# Fitting a minibinder to a LacI/GalR-like sensor domain

A lone tryptophan stands out among the aromatic and charged residues of this binding site. The target is a transcriptional regulator LacI/GalR-like sensor domain-containing protein from Victivallales. All structures and binding effects here are computational predictions, not experimental measurements.

Target: MNTYTRLFLESHSMSAQKSQAIVRRIADEIRRGEHGDTGSAFMTVREICDEFGVSLVTAQRIVNQLKTAGLLSRSGKRLNIAARQFTPSGPRRAGVLVTNIDNPFFSRLLNAVELAGRRRGIEIISAGSNYDPDHEARQLEMLAGSGADGFLICPAHDSKSAPVLNALKLPFVLVGRRVAGVDADVVMVNDFEAGRMAAAHLFEQGCRDFIYLGISHFLDDMRGRGFSFELHERGIALGPERCVWVNLAGDDNTLPGRVRELCGGRRTGVFCYHDLLALRMLRAARLCGLEIPREVSIVGVDDLPAAAEAFPSLSSISYPIQQIAENALEMLLRRSERSFAGAGAVNYLDPSLVIRESSHEIPDGPAVSQGRRII

Starting binder: MKPEERTSLYDFIELHRKNGPPASQRLIKKLLTDPEAAALLAAQGLFSEKDRAVVRYWRPIYEAE

The two are predicted to dock like this:
Amino acid sequence: MNTYTRLFLESHSMSAQKSQAIVRRIADEIRRGEHGDTGSAFMTVREICDEFGVSLVTAQRIVNQLKTAGLLSRSGKRLNIAARQFTPSGPRRAGVLVTNIDNPFFSRLLNAVELAGRRRGIEIISAGSNYDPDHEARQLEMLAGSGADGFLICPAHDSKSAPVLNALKLPFVLVGRRVAGVDADVVMVNDFEAGRMAAAHLFEQGCRDFIYLGISHFLDDMRGRGFSFELHERGIALGPERCVWVNLAGDDNTLPGRVRELCGGRRTGVFCYHDLLALRMLRAARLCGLEIPREVSIVGVDDLPAAAEAFPSLSSISYPIQQIAENALEMLLRRSERSFAGAGAVNYLDPSLVIRESSHEIPDGPAVSQGRRII
Amino acid sequence: MKPEERTSLYDFIELHRKNGPPASQRLIKKLLTDPEAAALLAAQGLFSEKDRAVVRYWRPIYEAE
Repeated sequence: MNTYTRLFLESHSMSAQKSQAIVRRIADEIRRGEHGDTGSAFMTVREICDEFGVSLVTAQRIVNQLKTAGLLSRSGKRLNIAARQFTPSGPRRAGVLVTNIDNPFFSRLLNAVELAGRRRGIEIISAGSNYDPDHEARQLEMLAGSGADGFLICPAHDSKSAPVLNALKLPFVLVGRRVAGVDADVVMVNDFEAGRMAAAHLFEQGCRDFIYLGISHFLDDMRGRGFSFELHERGIALGPERCVWVNLAGDDNTLPGRVRELCGGRRTGVFCYHDLLALRMLRAARLCGLEIPREVSIVGVDDLPAAAEAFPSLSSISYPIQQIAENALEMLLRRSERSFAGAGAVNYLDPSLVIRESSHEIPDGPAVSQGRRII
Repeated sequence: MKPEERTSLYDFIELHRKNGPPASQRLIKKLLTDPEAAALLAAQGLFSEKDRAVVRYWRPIYEAE
């Protein structure tokens, strides 16, 4: 990278970090009374530019963030230190917006959030976006109209959700992923580690041939990256033909044909984006007459109840759903306090691997010379 | 870097480059110091043109740190 490009990149990173630090600093100063009592005149936008060395646009953004936090108000053309206009007790009703109601992961998440809300005196109302940013916007408006005064949001899209989220006037926490262009609190799970653990496990079980079964809707896929990286660290290059992309819209019957093309003759380790896809893969392998786990080993994600009930039972990456719910609501309460301002916080949680029959070959046991002993 | 150009790889590097799990730090180091690492992921459909811009953005910052 040449010197010019390096300096350009450094300038943009420092500007974003500088803006966030300035907001935090001013908020703390206001809370300590360093800018006067309620009603006192605050700095002009020009004075902010001069004191902190920021552009007019950045200074306006700083002011808007401080106004949203309830620390400044506009009276005519002046900015004034604001009186707090409400008790910082947090939301009494939280709207929870999830993406795919058909995936039981989200019903489990909603149940965990409801229980955590009950412990905090917070009523939970919920809706689904079905990964549609336009529907997401409509659902958020409907939840607000139904009395939600804060949100937990599983975003419909990693960028197209930004306009509606940036327009929200109520506090919110993102769950599962960030949205490009949105500075917000987020609870995330380390999906890179999920993919890494799946690859490590399948390799250690004896697989030397691998497939990643991904979802064509998501090109920004840290699970697949974790899988590929760990295999590479172990000397396995996952070819592009071993990355199979499934369209979740509609009834996709092409998977058995792909299994016939890619599996057989060697123990193949398959990591699936999630359990619903992994269950499809279990079925496809059985339709092809392949032994699981001896010919095809399969790992999913979500640890749905169906994973334990499958035959063979499905190995799966488990997310800490109760921690996600507790942390998201706690972050929402902190953000709802008008005295708290600043850049979105990140809570980053680790997944775990639940090993079951689909990837774990039970060694041949010692010979049972007198038959099974079941009493 | 413009917020709309950021991918999850941007966030991953921001969060983990200094204080992350060892495997995450190894990936970040490899992506930011070995040009062929990005090519491997791209061949798999796991590395976009936006991700390439993210690597170009973070490399000098990482090297300075």

Residues numbered up to 65 belong to the binder, and higher numbers to the target. Each trial makes one mutation in the running best, initially the starting binder.

## Helix 2 against the target's helices

Trial 1. The binder's Ala23 rests against the target's Arg196. In the computational model, does A23I tighten or loosen the complex?

Prediction: It loosens the complex greatly, so Ala23 stays. No reliable pose emerges, and it is only an inference that branched isoleucine needs more room than this spot offers.

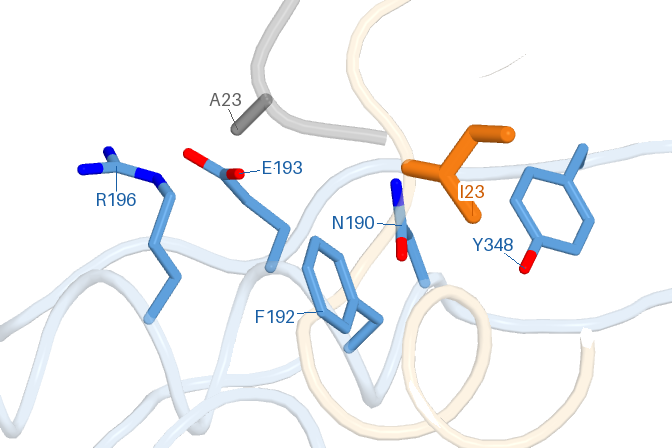
A23I laid onto the earlier pose near Phe192 and Arg196, with the old side chain gray, the new one orange and target residues blue. In every panel, a dashed line is a polar contact in that particular model; some don't hold up in repeat predictions, and the text doesn't count them.

Trial 2. Arg26 lies against Phe229 and forms a salt bridge with Glu233. Does R26L leave predicted binding intact?

Prediction: Yes, and it improves it greatly, becoming the running best. Leu26 keeps the Phe229 contact without the salt bridge, and the binder shifts, bringing Leu41 onto Phe229 and Ser8 onto Met222. A nonpolar neighbor probably suits the aromatic ring better than a charged one.

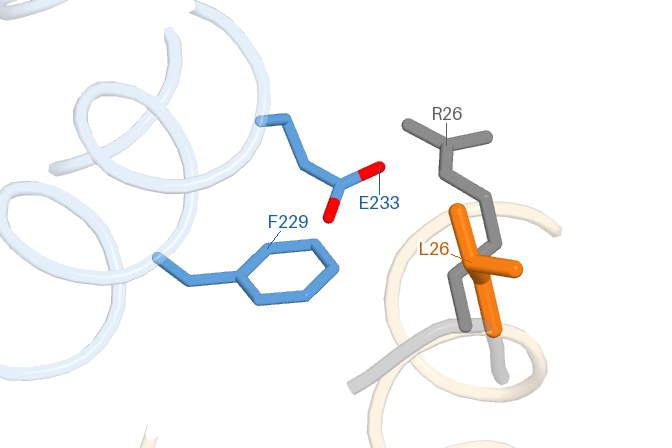
R26L beside the target's Phe229 and Glu233.

Trial 3. Ser24 just grazes Phe192. Does S24M show enhanced predicted affinity over the running best?

Prediction: No, diminished, so serine stays. Met24 only brushes Asn190 and Glu193, while Ala23 loses Arg196 and Leu26 loses Phe229. The longer side chain seems to unseat its own helix.

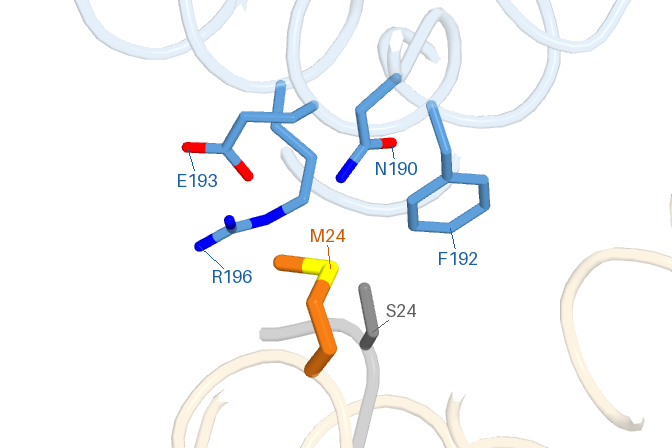
S24M near the target's Asn190, Phe192 and Glu193.

## Helix 3 and the following loop

Trial 4. Phe47, in the loop, leans on Arg225. Does F47A tighten or loosen the modelled complex?

Prediction: It loosens it greatly, and Phe47 is retained. Alanine makes no lasting target contact, and Leu41 loses Phe229 and His232. The ring may both cover Arg225 and brace helix 3.

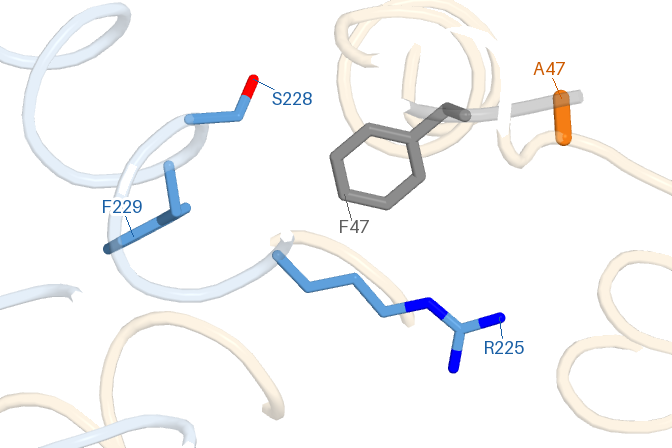
F47A with the target's Arg225, Ser228 and Phe229.

Trial 5. Ala37, in helix 3, has no consistent partner on the target. Does A37F leave computed binding intact?

Prediction: Yes, and it improves it, so A37F is carried forward. In a shifted pose, Phe37 reaches Phe229 and His232, and Leu40 also meets His232. The larger hydrophobic side chain likely spans a gap that alanine leaves open.

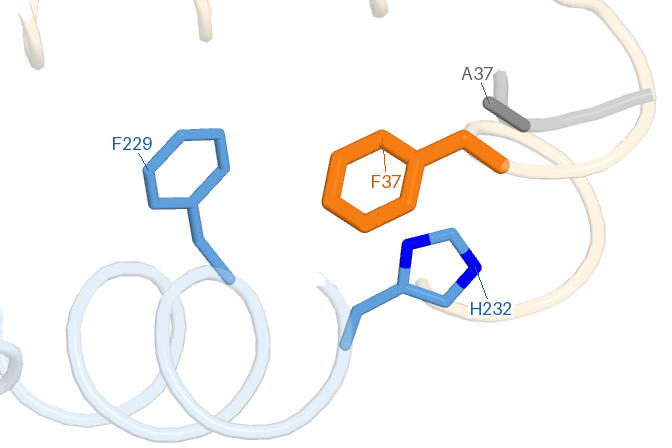
A37F by the target's Phe229 and His232, with the old binder laid onto the new pose.

Trial 6. The loop's Leu46 nestles among Asp221, Gly224, Arg225 and Trp245, its backbone hydrogen-bonded to Arg225. Is L46K expected to enhance affinity over the running best?

Prediction: No, affinity is diminished, and leucine stays. Lysine keeps the backbone bond and Trp245, touches Leu219, and hydrogen-bonds to the backbones of Ile215 and Phe218. However, the pose shifts and Leu26 leaves Phe229. The new polar bonds apparently fail to repay the lost packing.

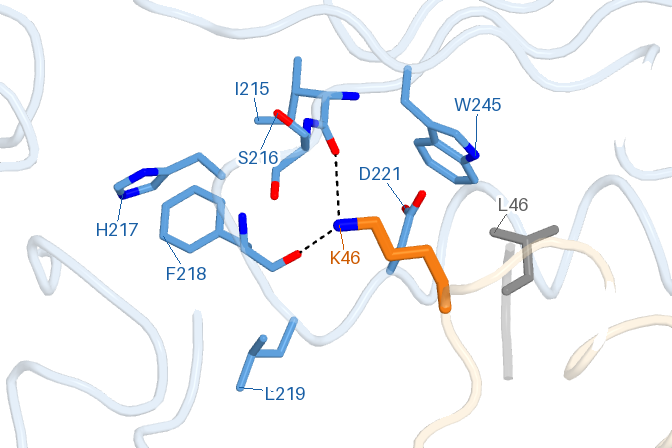
L46K among the target's Ile215, Phe218, Leu219, Asp221 and Trp245.

Trial 7. Ala43, in helix 3, touches Pro240. In the model, does A43V tighten or loosen the complex?

Prediction: Neither; the complex is about the same, and Ala43 remains. Valine touches the same proline, so its extra methyl groups seem to add little.

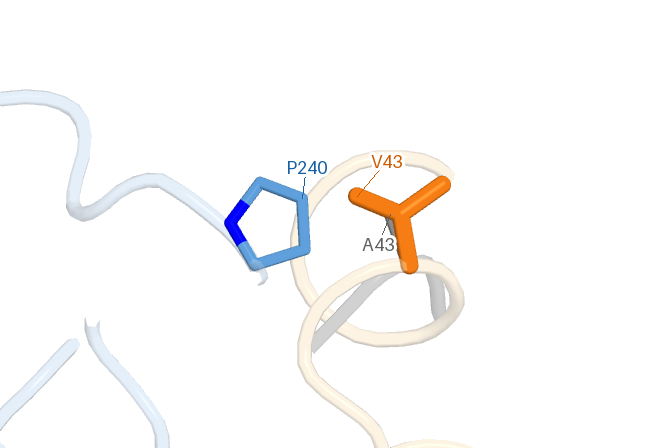
A43V next to the target's Pro240.

Trial 8. Leu40, also in helix 3, sits against His232 and Ala237. Does L40W leave predicted binding intact?

Prediction: No, it severely impairs binding and is dropped. Tryptophan adds contacts with Ser228 and Leu238, but Phe37 loses Phe229, and Gln44 loses its hydrogen bond to the Leu238 backbone. The bulky indole probably crowds its neighbors off their partners.

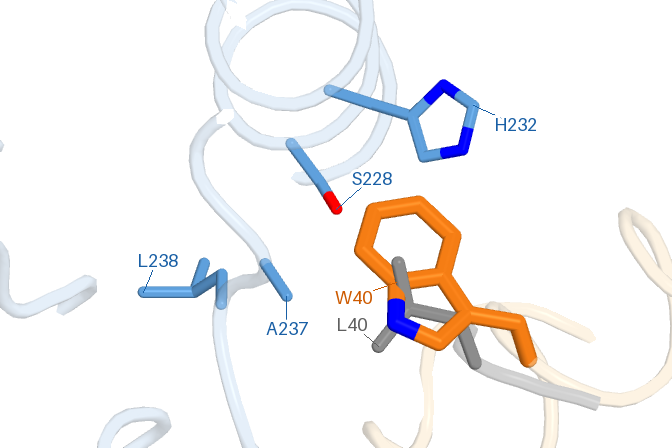
L40W with the target's Ser228, His232, Ala237 and Leu238.

Trial 9. Gly45, in the loop, lightly brushes Trp245. Does G45Y show enhanced computed affinity over the running best?

Prediction: No, diminished, so glycine stays. Tyrosine contacts Asp221, Arg225 and Trp245 and adds hydrogen bonds, yet the binder shifts. Ser8 loses its bonds to Asp220, and Phe12 leaves Phe192. Local gains appear to come at the expense of helix 1.

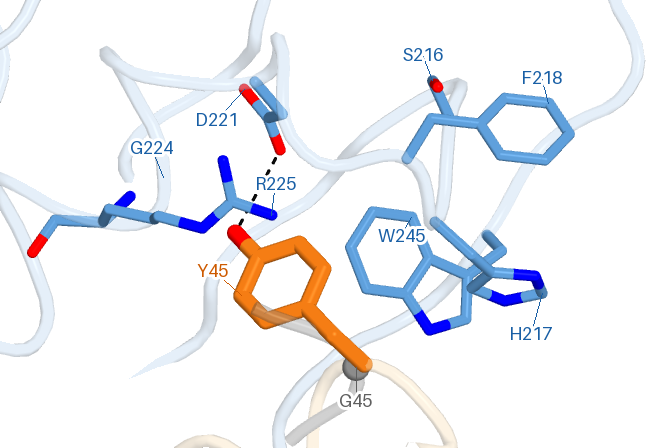
G45Y near the target's Asp221, Arg225 and Trp245.

Trial 10. G45M puts a flexible side chain in place of the same glycine beside Trp245. Does it tighten or loosen the modelled complex?

Prediction: It loosens the complex and is not kept. Methionine settles against Trp245 with nothing lost elsewhere, so the contacts do not explain the result. Since tyrosine also fares worse, the loop may need a backbone shape that glycine adopts most easily.

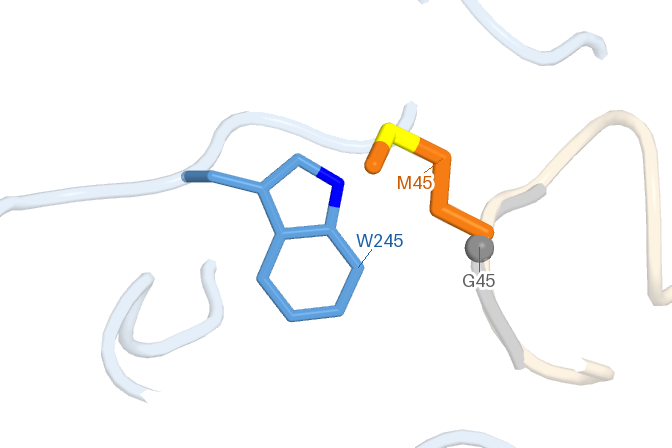
G45M beside the target's Trp245.

Trial 11. Phe37, in helix 3, lies against Phe229 and His232. Does F37V leave predicted binding intact?

Prediction: Yes, essentially untouched, though the running best keeps Phe37. Valine holds Phe229 without His232, and Leu26 gains contact with Glu233. Reaching Phe229, which alanine does not, may matter more than being aromatic.

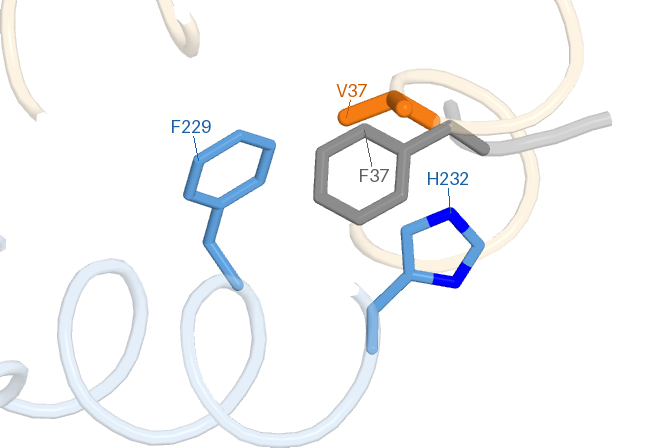
F37V with the target's Phe229 and His232.

Trial 12. Leu46 still occupies its niche among Asp221, Gly224, Arg225 and Trp245. Does L46Y show enhanced predicted affinity over the running best?

Prediction: No, greatly diminished, so Leu46 remains. Tyrosine preserves the backbone bond to Arg225, but its side chain moves to Ser228, Leu238 and Cys243. Taken with lysine, this suggests a niche suited to a compact, nonpolar side chain.

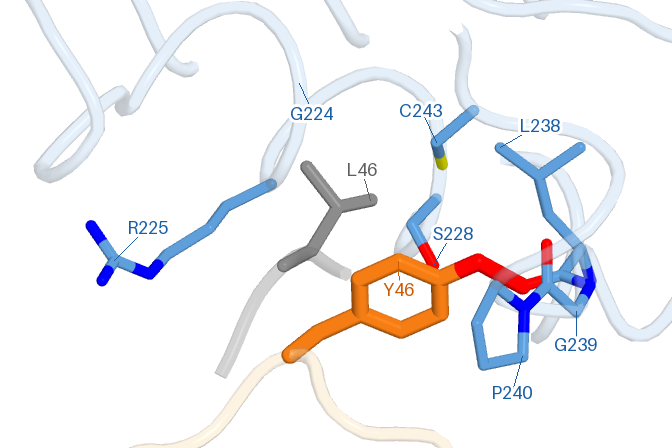
L46Y among the target's Gly224, Arg225, Ser228, Leu238 and Cys243.

## Around the target's Phe192

Trial 13. Leu27, in helix 2, touches both Phe192 and Phe229. In the model, does L27F tighten or loosen the complex?

Prediction: It tightens the complex and joins the running best. Phe27 keeps both aromatic partners and adds Arg225. Its broader ring probably fills the space better and may interact favorably with the arginine's positive charge.

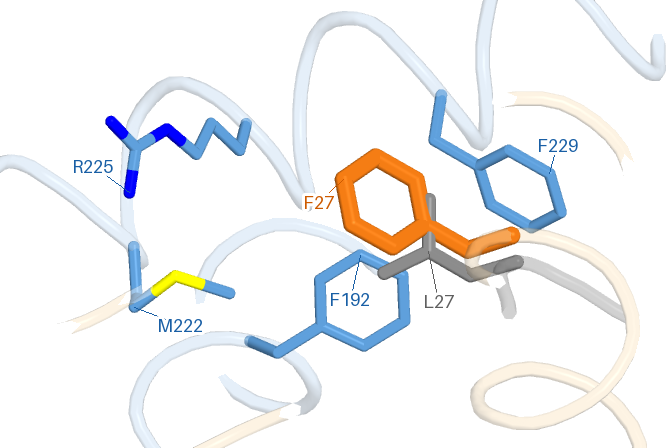
L27F with the target's Phe192, Arg225 and Phe229.

Trial 14. Phe12, in helix 1, presses against Phe192 and Met222. Does F12R leave computed binding intact?

Prediction: No, it severely impairs binding, and Phe12 stays. Arginine forms a salt bridge with Asp220 but abandons both hydrophobic partners and approaches the positive Arg225. The pose shifts, and Pro3 loses Ala180 and Gly181. Lost packing and charge repulsion likely outweigh the new bridge.

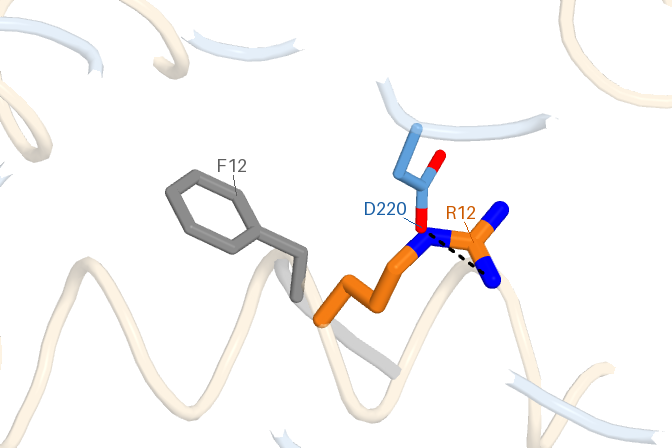
F12R near the target's Asp220, with the old binder laid onto the new pose.

## The whole interface

The best design overall carries R26L+L27F+A37F and is predicted to bind far better than the starting binder, with a confidently modelled interface.

Final binder: MKPEERTSLYDFIELHRKNGPPASQLFIKKLLTDPEFAALLAAQGLFSEKDRAVVRYWRPIYEAE

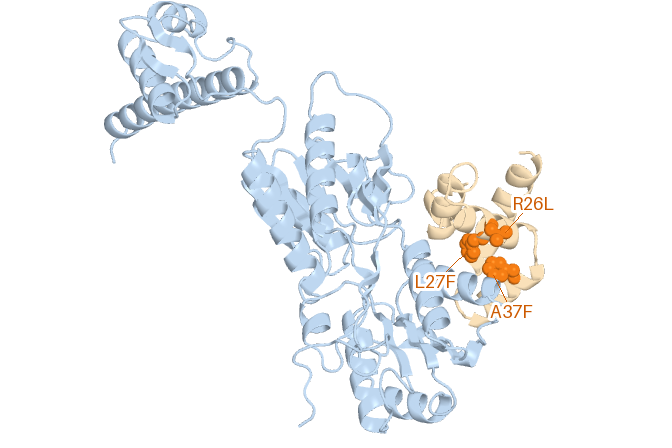
The final complex, with the target pale blue, the binder pale orange and the side chains of R26L+L27F+A37F as orange spheres.

The predictions favor hydrophobic cover for the target's Phe192, Met222 and Phe229: phenylalanine at binder positions 12 and 27, leucine at 26, and phenylalanine or valine at 37. In the loop, they favor Gly45, Leu46 against Trp245, and Phe47. Polar links surround this core, including Asp11 to Arg178, Gln44 to Ser228 and Asp51 to Arg225, though no trial tests them directly.

Position 43 accepts alanine or valine. The models disfavor added bulk at 23, 24, 40 and 45, positive charge at 12 or 46, tyrosine at 46, and trimming Phe47 to alanine. Extra contacts at one position are best weighed against what the rest of the binder gives up.